How does a binder grip a surface where greasy side chains, exposed backbone and charges of both signs lie side by side? That is the problem posed by this patch of helices and loops on a Cro/C1-type HTH DNA-binding domain-containing protein from Parapedobacter koreensis. Our binder is a nanobody.

The target: MIIIFFKSYFYGCDYRQMALKQETLTPLGYYLAKKPVSKSKLGRMTGITKDRVGNLCNNIKSKPTIEEVYLIGLAVDGTYEKLMEYLCDGIELRPESEWDVTNAKEDY

The starting nanobody: QVQLQESGGGLVQAGGSLRLSCAASGSSISKLIAGWYRQAPGKQREFVAISRKGDTDYAGSVKGRFTISRDNAKNTVYLQMNSLEPEDTAVYYCNVLIGYNQYWGQGTQVTVSA

Backbone model:
């Protein structure tokens, strides 16, 4: 018998239970599910309430503030850059061809 | 901006297999969260599978039967569905996130007959 273990580390957010509530995964929820920091401990480290952290993990309409990203990054990674880069994956400037005006109407 | 096109749905007998594809254009999905959701008639859309790079997760009802994967060279996400059951009948949607913005395909019908 072959036993296949599928393991997902789920510390800060109970992501699988939250996903079953028909809400789309939030980027922050997916990130925190893989970090070894409970919602409780995260709250003590950052001052962000447990309810706010839960909402950030399971409600796509709840976006973290810049301060929250900074603090959460410090708490789970020791630096803010990894979380910031992760949350901004795929965000790009518009195509360079759109930066210049052709008829001088860009100014407002 | 990013556009998603699902394919691979169809009619299949219980116990059978299908592979769904979600071809993306307009942005690379290599770093993005991508996933599959499904909606049966009269029901709410529900989570099926999610992937980011090499990390994956599944709804309990499909774990062990469904596999999400991707081909970054083709900018495509796949859902391999094995051991299909009539309860898997639904419209399947792929989804990607760019930041907190969600992008959905139009869906592909999967029908599993007894």
């Amino acid at each position: 018998m072959i036993i296949i273990f599928f393991k997902s580390y789920f510390y800060g957010c109970d992501y699988r239970q939250m996903a079953l509530k028909q809400e789309t995964l939030t980027p922050l929820g997916y990130y925190l599910a893989k970090k070894p920091v409970s919602k409780s401990k995260l709250g003590r480290m950052t001052g962000i309430t447990k309810d706010r952290v839960g909402n950030l993990c399971n409600n796509i309409k709840s976006k973290p503030t810049i301060e929250e990203v900074y603090l959460i990054g410090l708490a789970v990674d020791g630096t803010y850059e990894k979380l910031m880069e992760y949350l901004c994956d795929g965000i790009e400037l518009r195509p360079e061809s759109e930066w210049d005006v052709t008829n001088a109407k860009e100014d407002y | 901006q990013v556009q998603l096109q699902e394919s691979g749905g169809g009619l299949v007998q219980a116990g059978g297999s299908l592979r769904l594809s979600c071809a993306a254009s307009g942005s690379s999905i290599s770093k993005l969260i991508a996933g599959w959701y499904r909606q049966a008639p009269g029901k709410q859309r529900e989570f099926v599978a999610i992937s980011r790079k090499g990390d994956t997760d599944y709804a309990g009802s499909v774990k062990g039967r469904f596999t999400i994967s991707r081909d970054n060279a083709k900018n495509t996400v796949y859902l391999q569905m094995n051991s299909l059951e009539p309860e898997d009948t639904a419209v399947y949607y792929c989804n990607v996130l760019i930041g907190y913005n969600q992008y959905w395909g139009q869906g592909t019908q999967v029908t599993v007959s007894a």

Every structure and every verdict on binding here comes from computation, with nothing measured. Residues are numbered sequentially along each chain, rather than by an antibody scheme.

At the outset, the nanobody's CDR1 and CDR2 loops meet target residues including Tyr30, Tyr86 and Asp89. CDR3 reaches target Pro27, Ile60 and Gly90, while the framework touches target Ala19, Thr24 and Leu25. Each variant is built from, and compared with, the best design so far, the incumbent.

## Positions 55 and 56

We begin in CDR2 with tyrosine in place of Asp55 and tryptophan in place of Thr56, a pair expected to reduce affinity sharply. The backbone of Asp55 hydrogen-bonds to target Tyr30, which Thr56 only grazes. With two large rings added, no reliable binding arrangement emerges. Crowding is plausible, but we cannot separate the edits, and the starting design stays.

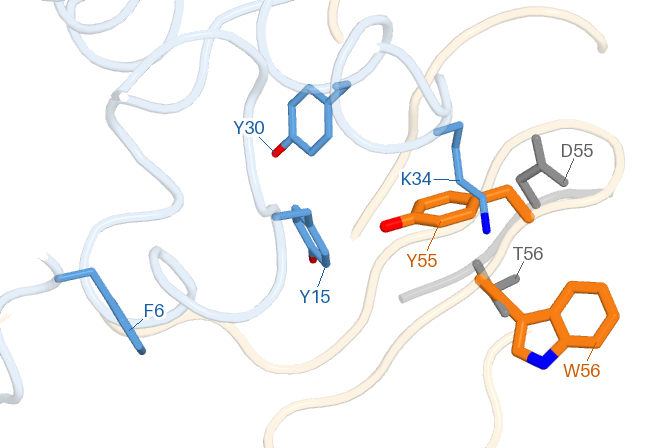
Tyrosine in place of Asp55 and tryptophan in place of Thr56, with old side chains gray, new ones orange, and target residues including Tyr30 and Lys34 blue. In every panel, a dashed line is a polar contact in that particular model; the discussion ignores those that don't recur across predictions.

## Position 98

Glutamine in place of Ile98, in CDR3, is expected to enhance affinity. Isoleucine rests against target Gly90 and Ile91, whereas glutamine hydrogen-bonds to the Gly90 backbone. An amide may suit this loop because it can satisfy an exposed backbone group, which a hydrocarbon cannot. Binder Trp104 also gains contact with target Thr24. We carry Gln98 forward.

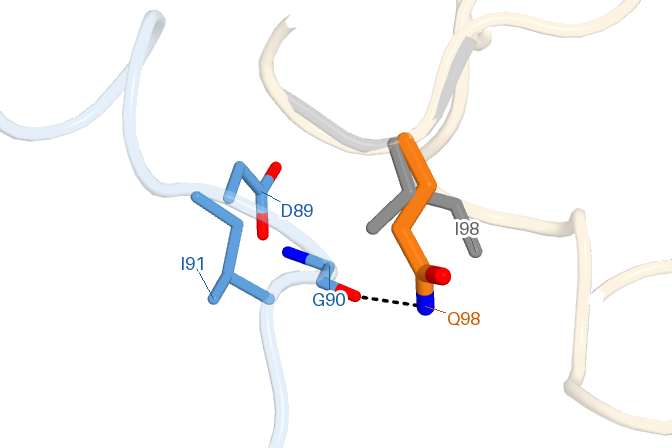
Glutamine in place of Ile98, beside target Asp89, Gly90 and Ile91.

## Positions 31 and 52

Next come arginine in place of Lys31, in CDR1, and lysine in place of Arg52, in CDR2. Together they are expected to enhance affinity. Both positions keep their salt bridges to target Asp89; Arg31 also reaches target Gly90, while Lys52 holds target Tyr86 but lets go of Tyr30. Elsewhere, binder Ile33 gains packing with target Tyr86, and binder Asp55 with target Lys34. Neither edit can claim the credit alone, and both join the incumbent.

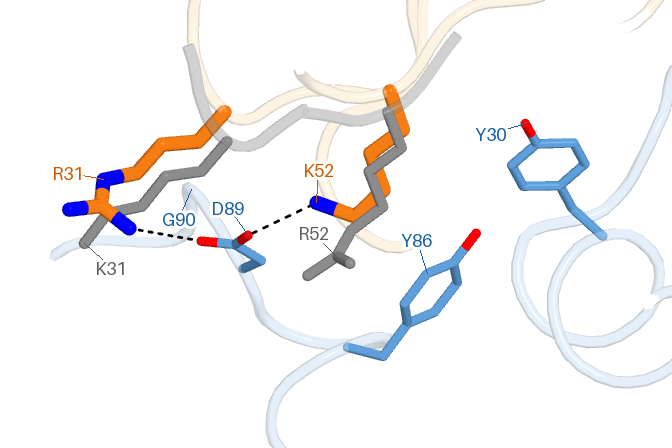
Lysine in place of Arg52 and arginine in place of Lys31, with target Tyr30, Tyr86, Asp89 and Gly90.

## Positions 31 and 97

With serine in place of Arg31 and phenylalanine in place of Leu97, we expect reduced affinity. Serine trades the salt bridge to target Asp89 for a hydrogen bond. In CDR3, phenylalanine keeps target Pro27 and adds Ile60, but binder Gln102 loses Ile60, and binder Tyr37 loses its hydrogen bond to the target's Leu25 backbone. Either edit could be responsible, and neither is kept.

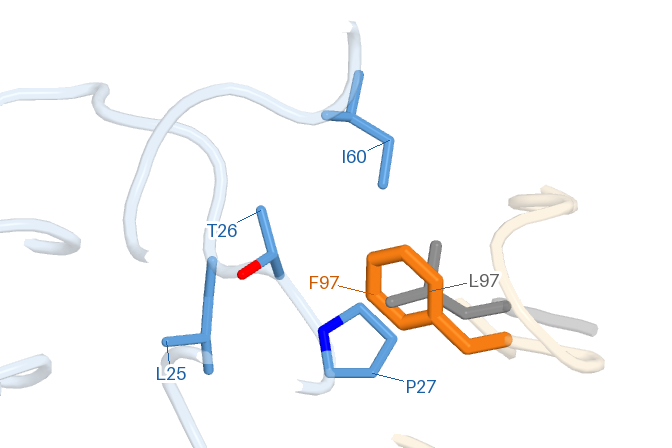
Phenylalanine in place of Leu97, near target Pro27 and Ile60.

## Position 100

Arginine in place of Tyr100 is expected to reduce affinity greatly. This CDR3 tyrosine nestles among target Thr26, Pro27, Ile60, Lys63 and Pro64 and hydrogen-bonds to the backbone of target Leu28. Arginine yields no convincing complex, perhaps because a flexible, charged chain cannot reproduce that combination of ring and hydroxyl.

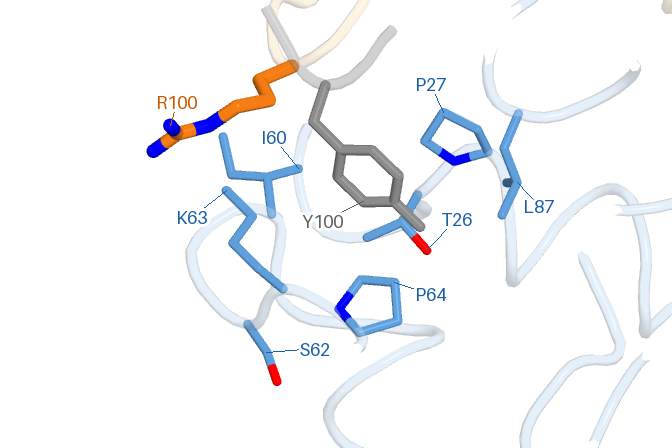
Arginine in place of Tyr100, among target Pro27, Ile60, Lys63 and Pro64.

## Position 102

For histidine in place of Gln102, also in CDR3, the prediction is much lower affinity. Glutamine hydrogen-bonds to target Thr24 and touches Ile60; histidine instead meets target Glu23 and bonds to the Leu25 backbone. Some contacts appear elsewhere, but binder Ile33 loses target Pro27 and Tyr86, and binder Tyr37 loses target Thr24. The new hydrogen bond seems to come at the price of a shifted interface.

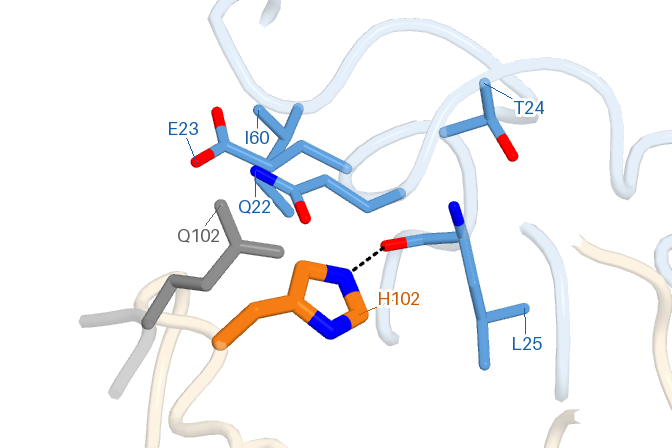
Histidine in place of Gln102, with target Glu23, Thr24, Leu25 and Ile60.

## Positions 55 and 100

Now take leucine in place of Asp55 and serine in place of Tyr100. Expected affinity falls steeply, and the nanobody has no dependable placement. Leucine cannot replace the aspartate's hydrogen bond to target Tyr30 or its salt bridge to target Lys34, and serine is too small to match the tyrosine's packing. Both losses may matter.

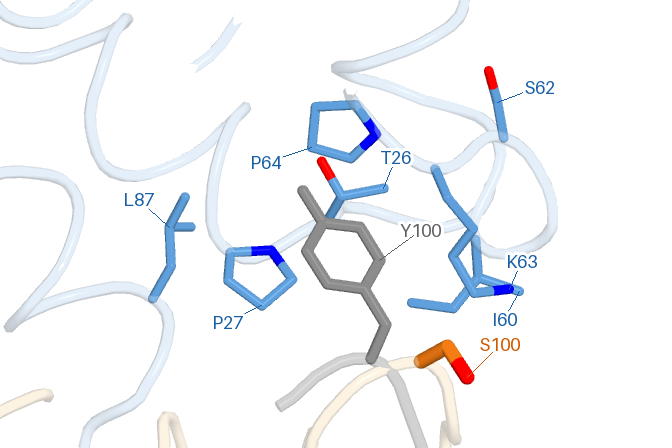
Serine in place of Tyr100, near target Pro27, Ile60 and Pro64.

## Positions 32 and 100

Phenylalanine in place of Leu32, together with arginine in place of Tyr100, is expected to reduce affinity severely. In the incumbent, Leu32 of CDR1 leans on target Gly90; the variant gives no trustworthy structure to compare. Since Arg100 alone does similar damage, we learn little about phenylalanine here.

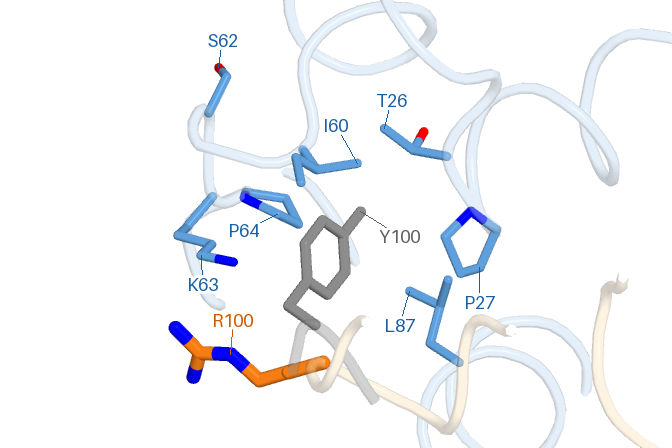
Arginine in place of Tyr100, with target Pro27, Lys63 and Pro64.

## Positions 52 and 57

In CDR2, tryptophan in place of Lys52 and serine in place of Asp57 bring a large predicted loss of affinity. Lys52 pairs with target Asp89 and lies against Tyr86, while Asp57 pairs with target Arg16 and hydrogen-bonds to Tyr15. Both binder charges disappear, and no credible complex remains to tell us which edit matters more.

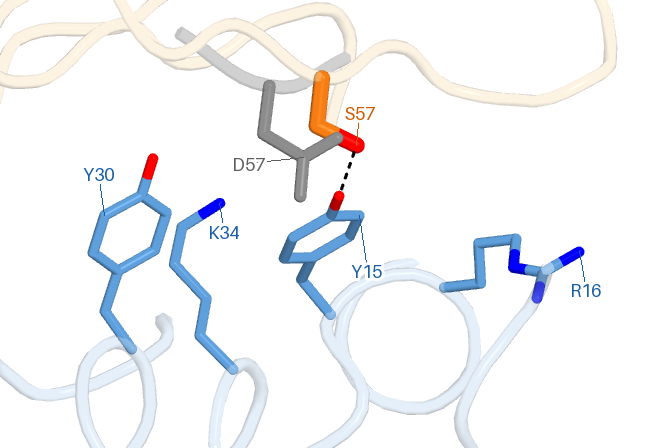
Serine in place of Asp57, near target Tyr15 and Arg16.

## Position 31

Histidine in place of Arg31 is expected to leave affinity about the same. The salt bridge to target Asp89 and the contact with Gly90 go, but histidine still touches Asp89 and hydrogen-bonds to it. A polar partner of sufficient size may therefore be enough. The incumbent keeps arginine.

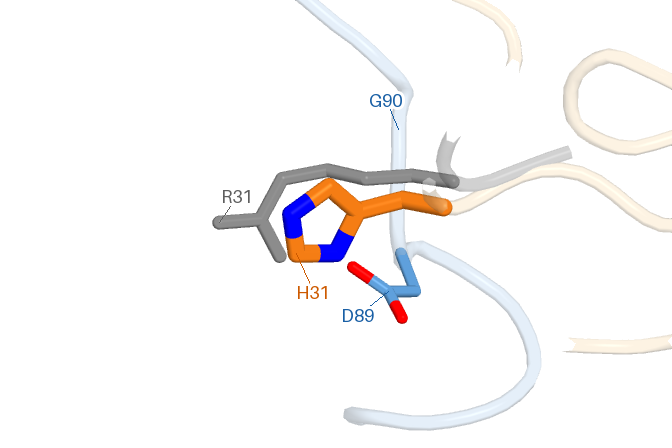
Histidine in place of Arg31, beside target Asp89 and Gly90.

## Position 57

With glycine in place of Asp57, predicted affinity hardly moves. The hydrogen bond to target Tyr15 and the salt bridge to target Arg16 vanish, leaving only glancing contact. Those bonds apparently add little net benefit, perhaps because water competes well for charged groups. Asp57 stays, and suspicion in the earlier pair shifts toward Trp52.

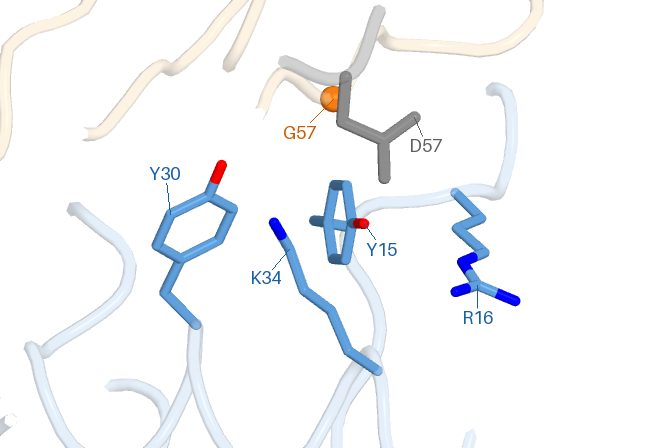
Glycine in place of Asp57, with target Tyr15, Arg16 and Tyr30.

## Position 100 again

Phenylalanine in place of Tyr100 is expected to reduce affinity drastically. Only the hydroxyl is removed, yet the nanobody can no longer be placed with confidence. This suggests that the hydrogen bond to the target's Leu28 backbone is central, and that a ring alone is insufficient.

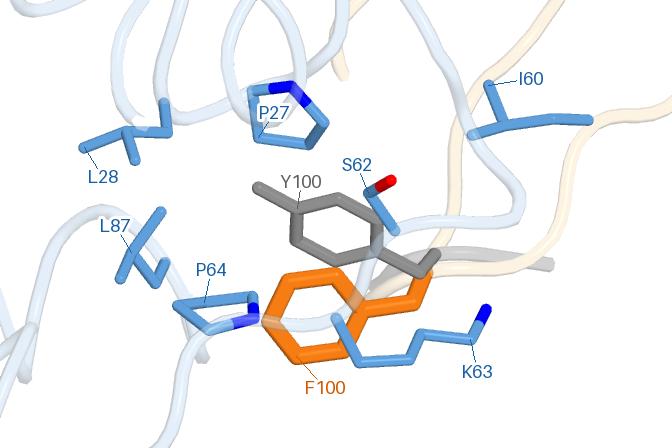
Phenylalanine in place of Tyr100, near target Pro27, Leu28 and Pro64.

## Position 33

Put valine in place of Ile33, in CDR1, and expected affinity drops a long way. Isoleucine spans target Pro27 and Tyr86, while valine, one carbon smaller, scarcely reaches Tyr86. Hydrophobic packing needs close approach, so that extra reach probably matters.

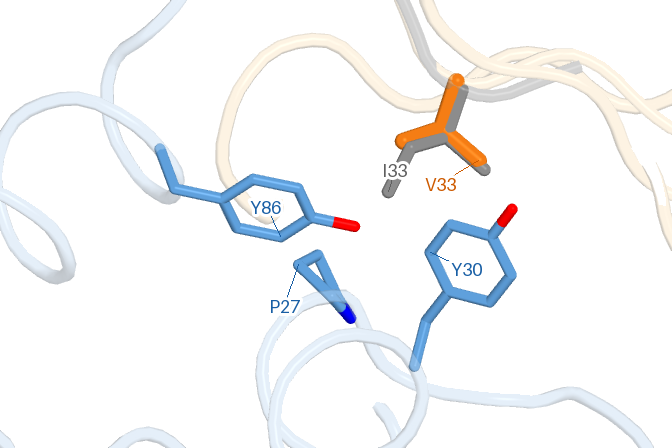
Valine in place of Ile33, with target Pro27, Tyr30 and Tyr86.

## Position 57 again

Glutamine in place of Asp57 is expected to reduce affinity. It gives up the bonds to target Tyr15 and Arg16 and settles against target Tyr30, while binder Phe47 loses contact with Tyr15. Because glycine is tolerated, the missing charge is an unlikely explanation; more probably the longer side chain disturbs its neighbours.

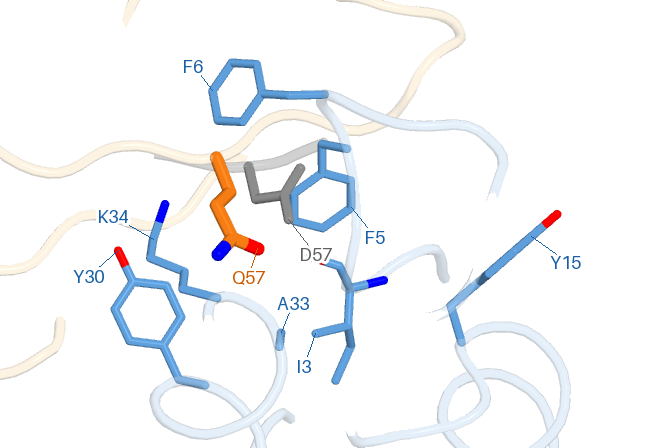
Glutamine in place of Asp57, near target Tyr15, Tyr30 and Lys34.

## Position 99

Asparagine in place of Gly99, in CDR3, cuts predicted affinity heavily. Glycine merely brushes target Pro27, Leu87 and Ile91, and the variant has no reliable bound structure, so contacts do not explain the loss. The loop may need glycine's small size or unusual backbone freedom next to binder Tyr100.

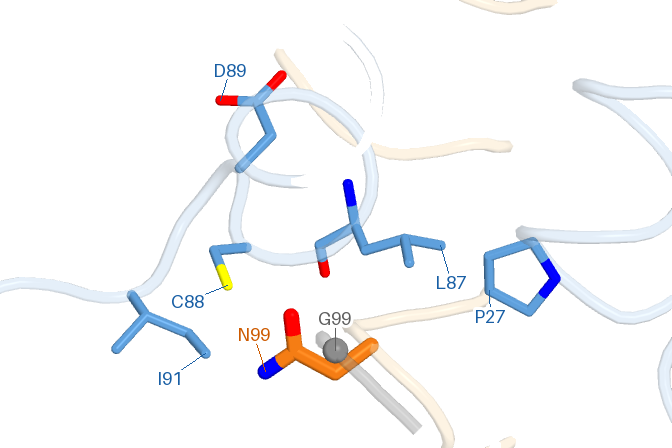
Asparagine in place of Gly99, among target Pro27, Leu87 and Ile91.

## Position 50

For glutamine in place of Ile50, in CDR2, we expect reduced affinity. Both side chains contact target Leu25 and Tyr30, and glutamine adds a hydrogen bond to the Leu25 backbone. However, binder Tyr37 loses its own bond to that backbone, and binder Ile33 and Phe47 lose target Tyr86 and Tyr15, respectively. The amide may displace an existing partner while unsettling the hydrophobic packing.

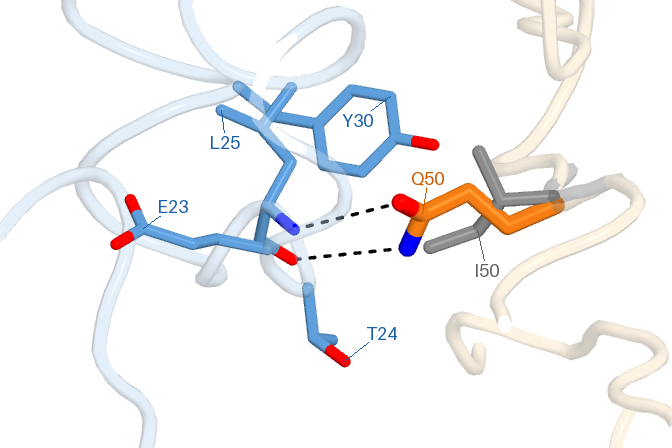
Glutamine in place of Ile50, with the old binder overlaid on the new pose, near target Leu25 and Tyr30.

## Positions 52 and 99

Arginine in place of Lys52, combined with lysine in place of Gly99, is expected to reduce affinity greatly. No convincing complex results. Arginine at 52 already pairs with target Asp89 in the starting design, so replacing the glycine is the likelier cause, in keeping with the asparagine result.

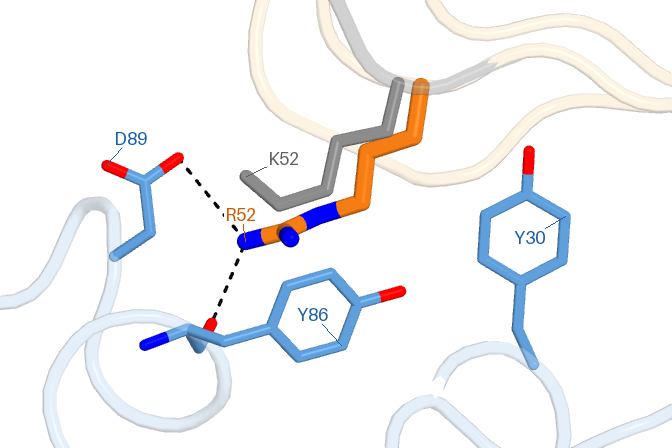
Arginine in place of Lys52, with target Tyr30, Tyr86 and Asp89.

## Position 101

Arginine in place of Asn101, in CDR3, is expected to enhance affinity. Neither residue makes lasting contact with the target, so the contacts offer no explanation. An effect on loop shape or overall charge is conceivable. This variant becomes the incumbent.

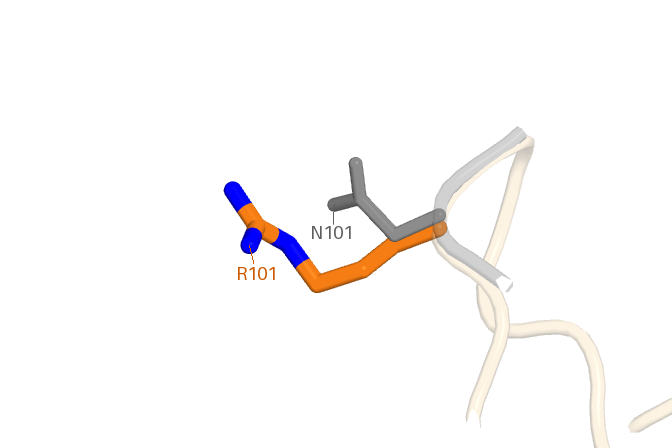
Arginine in place of Asn101, with no target residue close enough to show.

## Position 55

With tyrosine in place of Asp55, expected affinity is far lower. The ring still lies against target Lys34, but the salt bridge to it and the hydrogen bond to target Tyr30 are gone. Binder Ile33 gains Tyr30, while binder Gln102 loses target Ile60. A compact acid seems to suit this spot, and the incumbent stands.

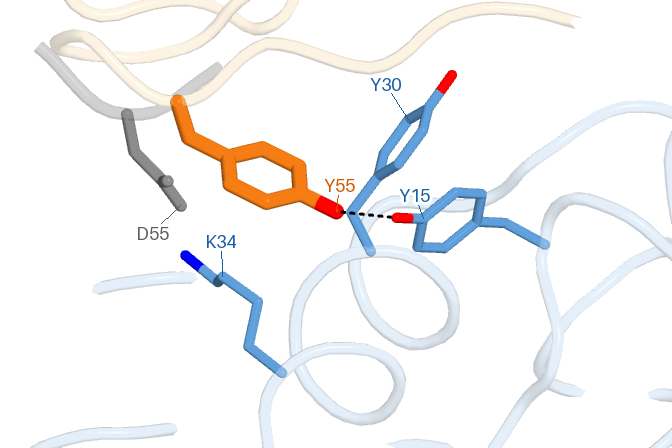
Tyrosine in place of Asp55, near target Tyr15, Tyr30 and Lys34.

## What this target wants

The best design overall carries arginine in place of Lys31, lysine in place of Arg52, glutamine in place of Ile98 and arginine in place of Asn101. Its predicted affinity is far better than the starting nanobody's, although the modelled interface is only moderately certain.

Its sequence: QVQLQESGGGLVQAGGSLRLSCAASGSSISRLIAGWYRQAPGKQREFVAISKKGDTDYAGSVKGRFTISRDNAKNTVYLQMNSLEPEDTAVYYCNVLQGYRQYWGQGTQVTVSA

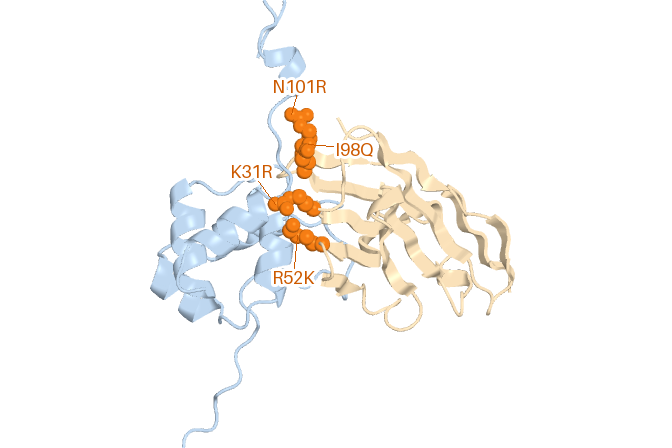
The whole final complex, with the target pale blue, the binder pale orange and side chains that differ from the start as orange spheres.

The predictions favor a CDR3 built around Tyr100, with its ring against target Pro27, Ile60, Lys63 and Pro64 and a hydrogen bond to the Leu28 backbone. Around it they favor glycine at 99, glutamine at 98 and 102, and, for unclear reasons, arginine at 101. They also favor hydrophobic isoleucines at binder positions 33 and 50, the first covering target Pro27 and Tyr86, the second Leu25 and Tyr30.

Among polar contacts, the preference is for aspartate at binder position 55, facing target Tyr30 and Lys34, and for positive side chains at 31 and 52, facing target Asp89, with histidine also acceptable at 31. Binder position 57 can lose its charge, as glycine shows, but fares worse with glutamine. The predictions argue against trimming Ile33, replacing Tyr100 or Gly99, putting a ring at 55 or 102, and gaining a hydrogen bond at the expense of the surrounding packing.